# Fitting a nanobody to a helix and loop on a putative dehydratase

How can one protein surface accommodate acidic side chains, nonpolar patches and exposed backbone at once? That is the problem posed by a short helix and adjoining loop on a putative pterin-4-alpha-carbinolamine dehydratase from Alphaproteobacteria. All structures and binding changes here are computed predictions, not observations.

Target: MYKKLNLEELLTTLSGWQEVDGREAIYKKITFKDFDEAFKAMIKIAEKAQQMNHHPEWFNVYNKLEITLTTHDAGGVTSYDQELASFIDAVCN

Starting nanobody: QVQLQESGGGLVQAGGSLRLSCAASGNISSIHLIGWYRQAPGKEREFVAAIFRSGRTRYADSVKGRFTISRDNAKNTVYLQMNSLKPEDTAVYYCASNGGEYWGQGTQVTVSS

Here is the predicted structure of the unmutated complex.
């Protein structure tokens, strides 16, 4: 069960994530060395997302990965978004 | 790349005031928020205050009503006005962009009783 969070408070705790104009969501763009590294990261993120039953909105072109997190049912960001964002940061370091 | 430089720390008596500055340079357009964090000896770093590109501000409960964060866009500088200082406010104060993407070197604030 998720806990609804304040967007601005969440952003003060997450490195490099930003708000999305007009949406209650957090966003990050990550540039990898190459496609192989981007895809390896996506595989790990997908496994975590499936485990949580909470999935990102994301877009990949070659070594670039754009990730948007929100909890649609909550109309905003939740502890699920925080957990997945933290996992993404840990994997993409 | 973003560079952040703090200044304005020092020694002050309890009940006194200080103003910290955080000067930003480099890729300013990439900054969506500037926050102040502090770390006292033997304790974890904690959030103090933040100002967003929109102008909205957030404060930790422990500093509400005593500290004010503000911004001078012409100087690319964020300020933390600290009033009614207490010995418990003694810490190294850091500014950071975007929740911790880039950090300054820190400035020491010491509040004596």
């Amino acid at each position: 069960m998720y806990k609804k969070l304040n967007l601005e408070e969440l952003l003060t705790t997450l490195s490099g994530w930003q708000e999305v104009d007009g949406r209650e969501a957090i966003y990050k763009k990550i540039t990898f060395k190459d496609f192989d590294e981007a895809f390896k990261a996506m595989i790990k993120i997908a496994e975590k997302a499936q485990q949580m039953n909470h999935h990102p909105e994301w877009f990949n072109v070659y070594n670039k990965l754009e990730i948007t997190l929100t909890t649609h049912d909550a109309g905003g960001v939740t502890s699920y978004d925080q957990e997945l964002a933290s996992f993404i940061d840990a994997v993409c370091n | 790349q973003v560079q952040l430089q703090e200044s304005g720390g020092g020694l002050v008596q309890a009940g006194g005031s200080l103003r910290l500055s955080c000067a930003a340079s480099g890729n300013i357009s990439s900054i969506h928020l500037i926050g102040w964090y502090r770390q006292a000896p033997g304790k974890e770093r904690e959030f103090v205050a933040a100002i967003f590109r929109s102008g909205r501000t957030r404060y930790a409960d422990s500093v509400k009503g005593r500290f004010t964060i503000s911004r001078d866009n012409a100087k690319n500088t964020v300020y933390l006005q600290m009033n009614s200082l207490k010995p418990e406010d003694t810490a190294v104060y850091y500014c950071a962009s975007n929740g911790g993407e880039y950090w300054g070197q820190g400035t020491q604030v010491t509040v004596s009783s």

Numbering is sequential along each chain, without an antibody scheme. Initially, the nanobody's framework residues Y37 and F47 meet target T12, and its binding loops CDR1, CDR2 and CDR3 contact the surrounding site. Each design is compared with the parent, the best sequence so far.

## R to K at position 56, G to L at position 100

Together, these substitutions make predicted binding stronger. In CDR2, K56 keeps the salt bridge to target E8. In CDR3, glycine offers only a backbone hydrogen bond to target S15, whereas L100 rests against T13, L14 and S15 and bonds backbone to backbone with L14. The added burial plausibly outweighs binder L33 losing target L11. Both substitutions carry forward.

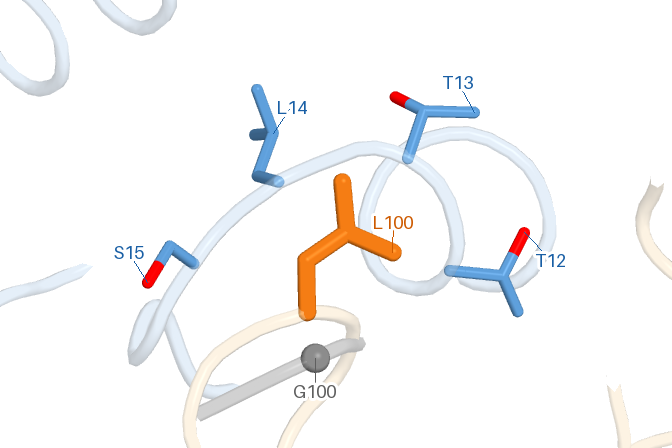
G to L at position 100 beside target T12 to S15, with the old side chain gray, the new orange and the target blue. Dashes in these pictures mark polar contacts in a single prediction; the text follows the consensus of the predictions, so the two can differ.

## L to H at position 33, R to T at position 58

With this pair, binding is expected to improve. In CDR1, H33 settles against target L11, which leucine only grazes. In CDR2, T58 still touches target E8 but gives up arginine's salt bridge to it and hydrogen bond to N6. That ion pair therefore appears dispensable. Both substitutions join the parent.

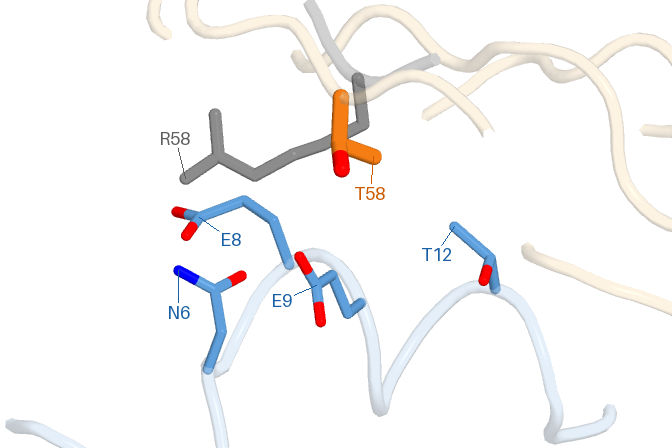
R to T at position 58 near target N6, E8, E9 and T12.

## H to F at position 32, F to W at position 52

Scoring these substitutions suggests much poorer binding. In CDR1, F32 still touches target Q18 but cannot supply histidine's hydrogen bond. The larger W52 in CDR2 adds target T12 to its E8 and L11 contacts, while binder H33 loses L11. Lost polarity or crowding could be responsible, and the parent stays.

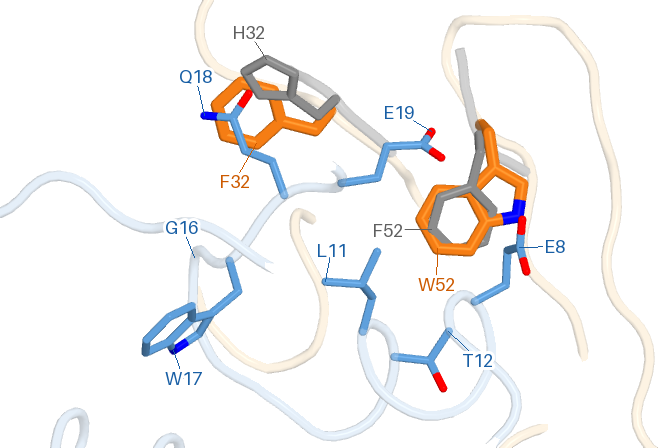
H to F at position 32 and F to W at position 52 near target E8, L11, T12 and Q18.

## F to Y at position 52, K to R at position 56

This design should come out far behind the parent. The parent's F52 lies against target E8 and L11, with K56 paired to E8. The additions are modest, a hydroxyl and a broader cation, but the model cannot place the variant reliably, leaving the cause unclear.

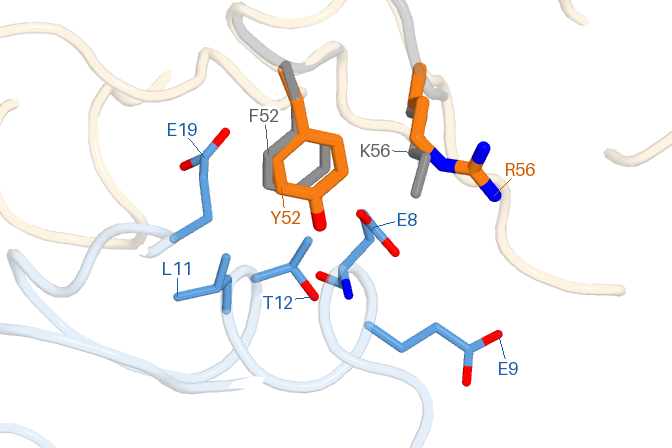
F to Y at position 52 and K to R at position 56, overlaid on the parent's pose near target E8 and L11.

## A to T at position 50, G to V at position 99

These substitutions make predicted binding much weaker, with no dependable binding geometry. A50 in CDR2 and G99 in CDR3 both skim target T12. Branched side chains may not fit there, and valine also restricts the backbone more than glycine.

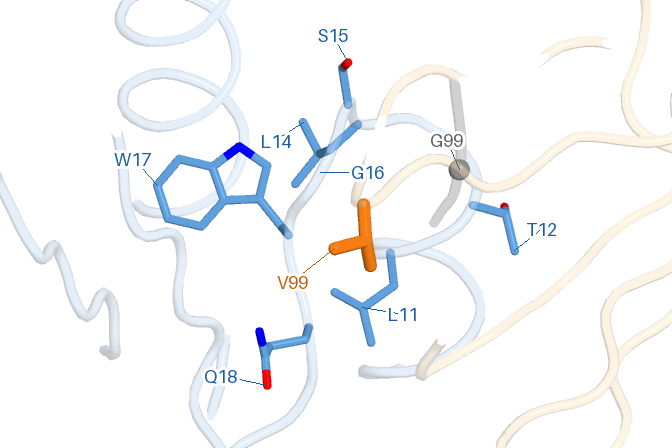
G to V at position 99, overlaid on the parent's pose near target L11, T12 and L14.

## L to T at position 100, E to G at position 101

With these CDR3 substitutions, binding is expected to weaken sharply. T100 loses leucine's packing and its backbone bond to target L14, while G101 loses glutamate's contact with G16. Both merely brush S15, suggesting that the shorter side chains cannot hold this loop against the target.

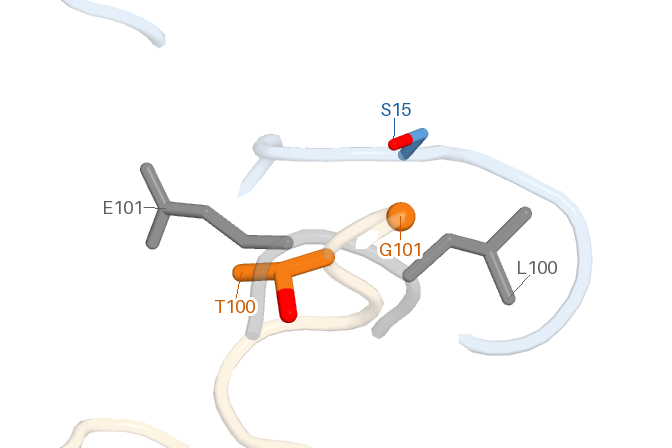
L to T at position 100 and E to G at position 101 near target S15, with the parent overlaid on the new pose.

## R to N at position 53, E to I at position 101

Scoring this pair suggests far poorer binding. R53 in CDR2 only grazes target E19, though its charge may complement that acid, and E101 rests on target G16. Both charges disappear, but the uncertain pose hides which matters.

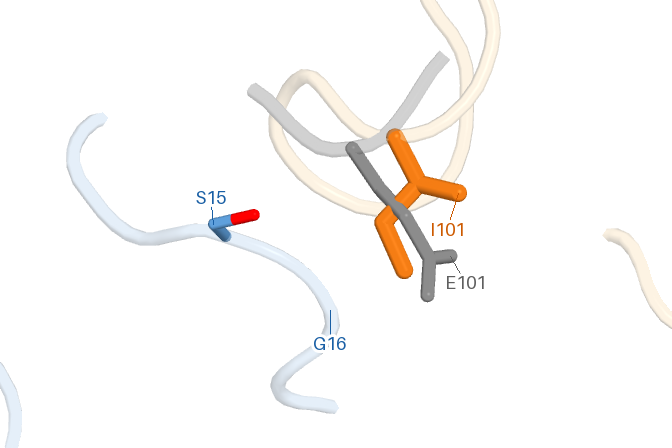
E to I at position 101 beside target S15 and G16.

## F to I at position 52, T to S at position 58

This design should fall well behind the parent. I52 reaches target E19 as well as E8 and L11, and S58 gains a hydrogen bond to N6. However, the binder shifts: H32 loses its bond to target Q18, Y37 loses its bond to the T12 backbone, and F47 moves from T12 to E9. The new contacts apparently do not repay these losses.

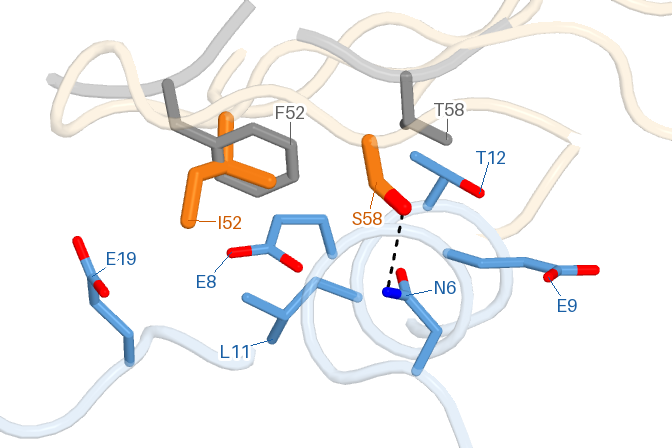
F to I at position 52 and T to S at position 58 near target N6, E8, L11 and E19.

## F to I at position 52, G to E at position 99

These substitutions greatly weaken predicted binding, and no reliable pose emerges. Isoleucine removes the flat ring from target E8 and L11, while glutamate puts bulk and charge near L11 and L14. Either could disturb the fit.

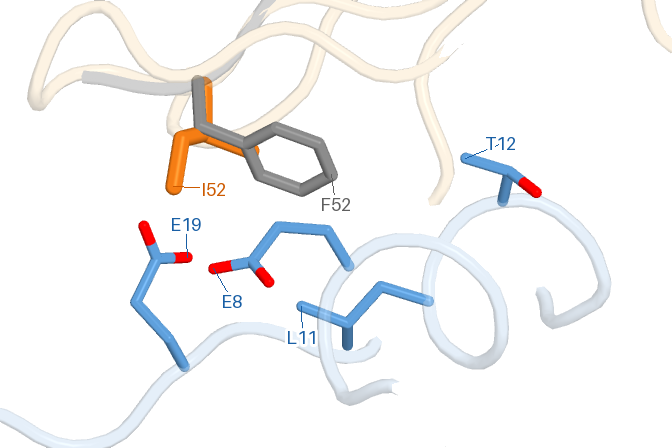
F to I at position 52, overlaid on the parent's pose near target E8, L11, T12 and E19.

## F to L at position 52, E to S at position 101

Binding is expected to drop steeply with this pair. Leucine stays nonpolar but lacks phenylalanine's shape, and serine shortens the side chain facing target G16. The variant's placement is too uncertain to separate their effects.

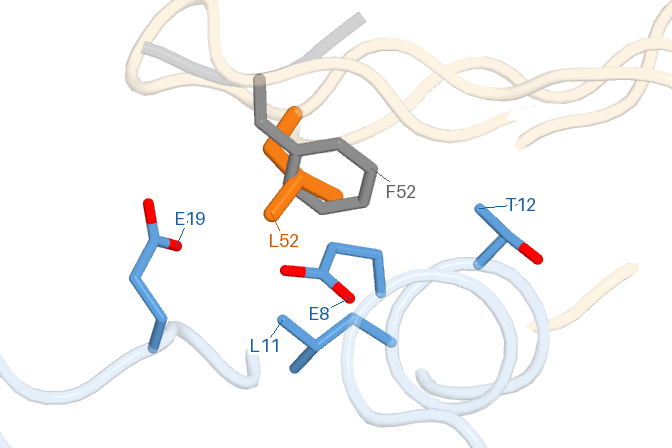
F to L at position 52 near target E8, L11, T12 and E19.

## S to D at position 29, I to T at position 34

Scoring these CDR1 substitutions suggests better binding. Neither position touches the target consistently, before or after, so contacts do not explain the gain. An effect on the loop's shape is possible. This design becomes the parent.

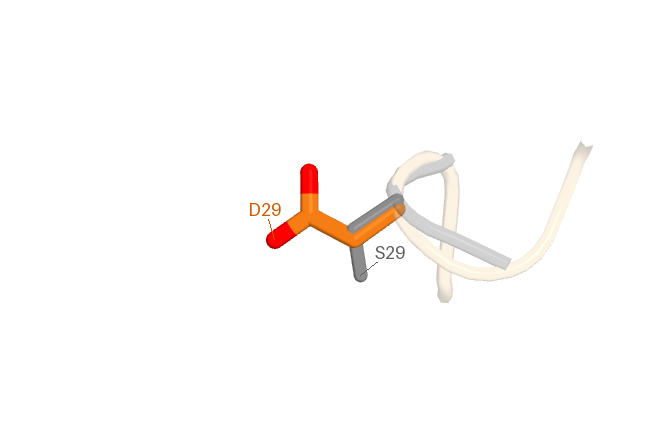
S to D at position 29, with no target residue close enough to draw.

## K to D at position 56, L to I at position 100

This design should trail the new parent by a wide margin, and its pose is unresolved. Aspartate replaces the salt-bridging lysine with a charge likely to repel target E8. Isoleucine branches closer to the backbone than leucine and may fit poorly against target T13 to S15.

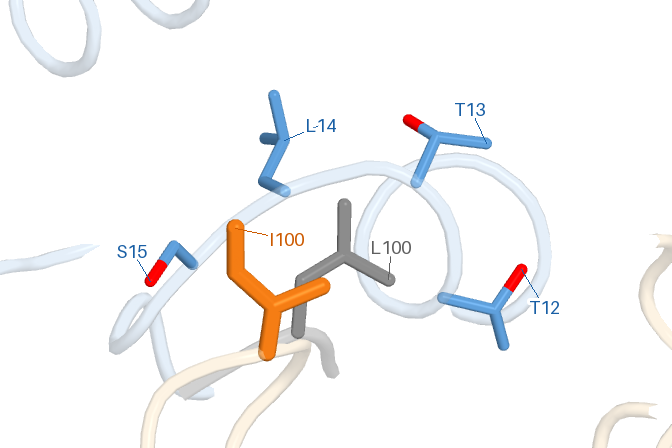
L to I at position 100, overlaid on the parent's pose near target T12 to S15.

## T to Y at position 58, N to L at position 98

Predicted binding becomes much weaker. Y58 hydrogen-bonds to target E9, which threonine hardly reaches in this parent. In CDR3, L98 keeps the backbone bond to target G16 and adds contact with T12. Yet binder L100 loses target T13 and L14, including the backbone bond, which may cost more than the additions provide.

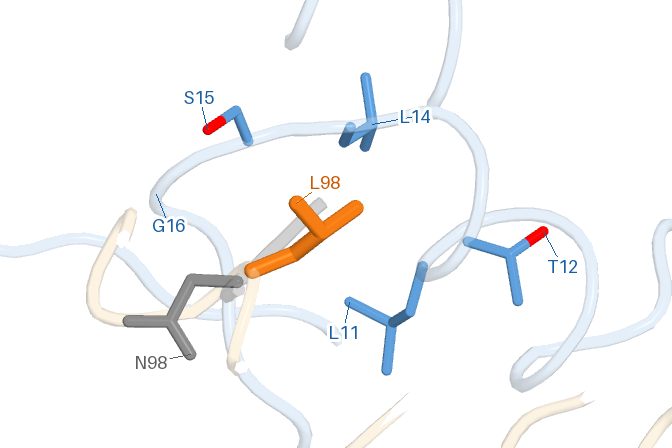
N to L at position 98 near target L11, T12 and G16.

## H to L at position 33, L to G at position 100

Restoring these starting residues is expected to weaken binding greatly. L33 touches target L11 just as histidine does, but G100 abandons T13 and L14 and scarcely meets S15. Binder E101 regains a backbone bond to S15, apparently too little compensation.

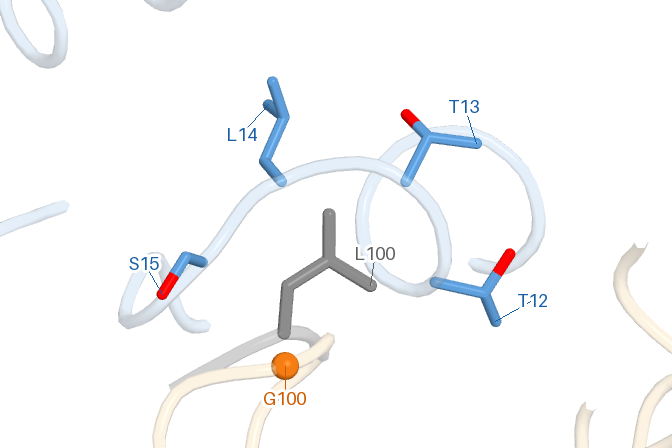
L to G at position 100 beside target T12 to S15.

## H to T at position 33, K to R at position 56

Scoring this pair suggests much poorer binding, without a trustworthy pose. Threonine may be too short to reach target L11. Arginine pairs with target E8 in the starting design, so charge alone cannot explain the result.

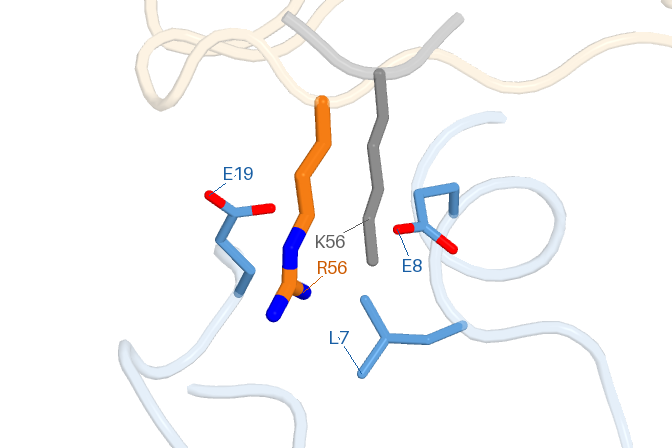
K to R at position 56 near target L7, E8 and E19.

## S to G at position 54, N to F at position 98

This design should land far behind the parent. Glycine may loosen CDR2 near target E19, and phenylalanine adds bulk where N98 bonds to the target G16 backbone. With no settled pose, both explanations remain tentative.

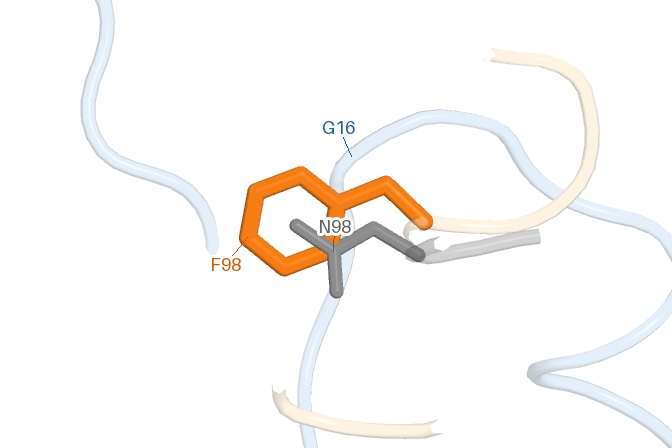
N to F at position 98 beside target G16.

## G to N at position 99, E to D at position 101

These substitutions make predicted binding far weaker. N99 gains contact with target Q18, and the shorter D101 meets S15 instead of G16. Between them, binder L100 loses target T13 and L14 and its backbone bond, suggesting that its fit depends on its neighbors.

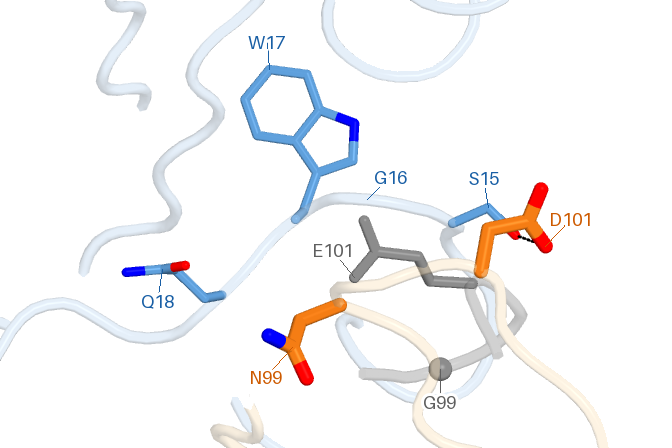
G to N at position 99 and E to D at position 101 near target S15 to Q18, with the parent overlaid on the new pose.

## What this target wants from a binder

The best design carries D29, H33, T34, K56, T58 and L100. Its modelled interface is confident, and its predicted binding is far better than at the start.

Final nanobody: QVQLQESGGGLVQAGGSLRLSCAASGNIDSIHHTGWYRQAPGKEREFVAAIFRSGKTTYADSVKGRFTISRDNAKNTVYLQMNSLKPEDTAVYYCASNGLEYWGQGTQVTVSS

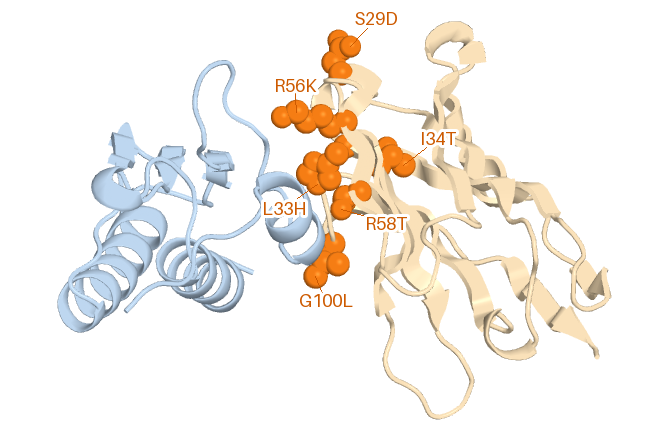
The final complex, with the target pale blue, the binder pale orange and substituted side chains as orange spheres.

Because substitutions come in pairs, individual preferences are inferences. Along the target helix, the predictions favor F52's plain aromatic ring against E8 and L11, a positive K56 beside E8, H33 on L11 and a compact T58, with Y37 and F47 holding T12. Along the target loop, they favor a hydrogen-bonding H32 at Q18, backbone bonds from N98 to G16 and L100 to L14, and leucine's nonpolar bulk over T13 to S15, flanked by G99 and E101.

They argue against replacing F52, placing an acid opposite target E8, or shrinking L100, and against new contacts that come at the cost of L100's hold on the target loop.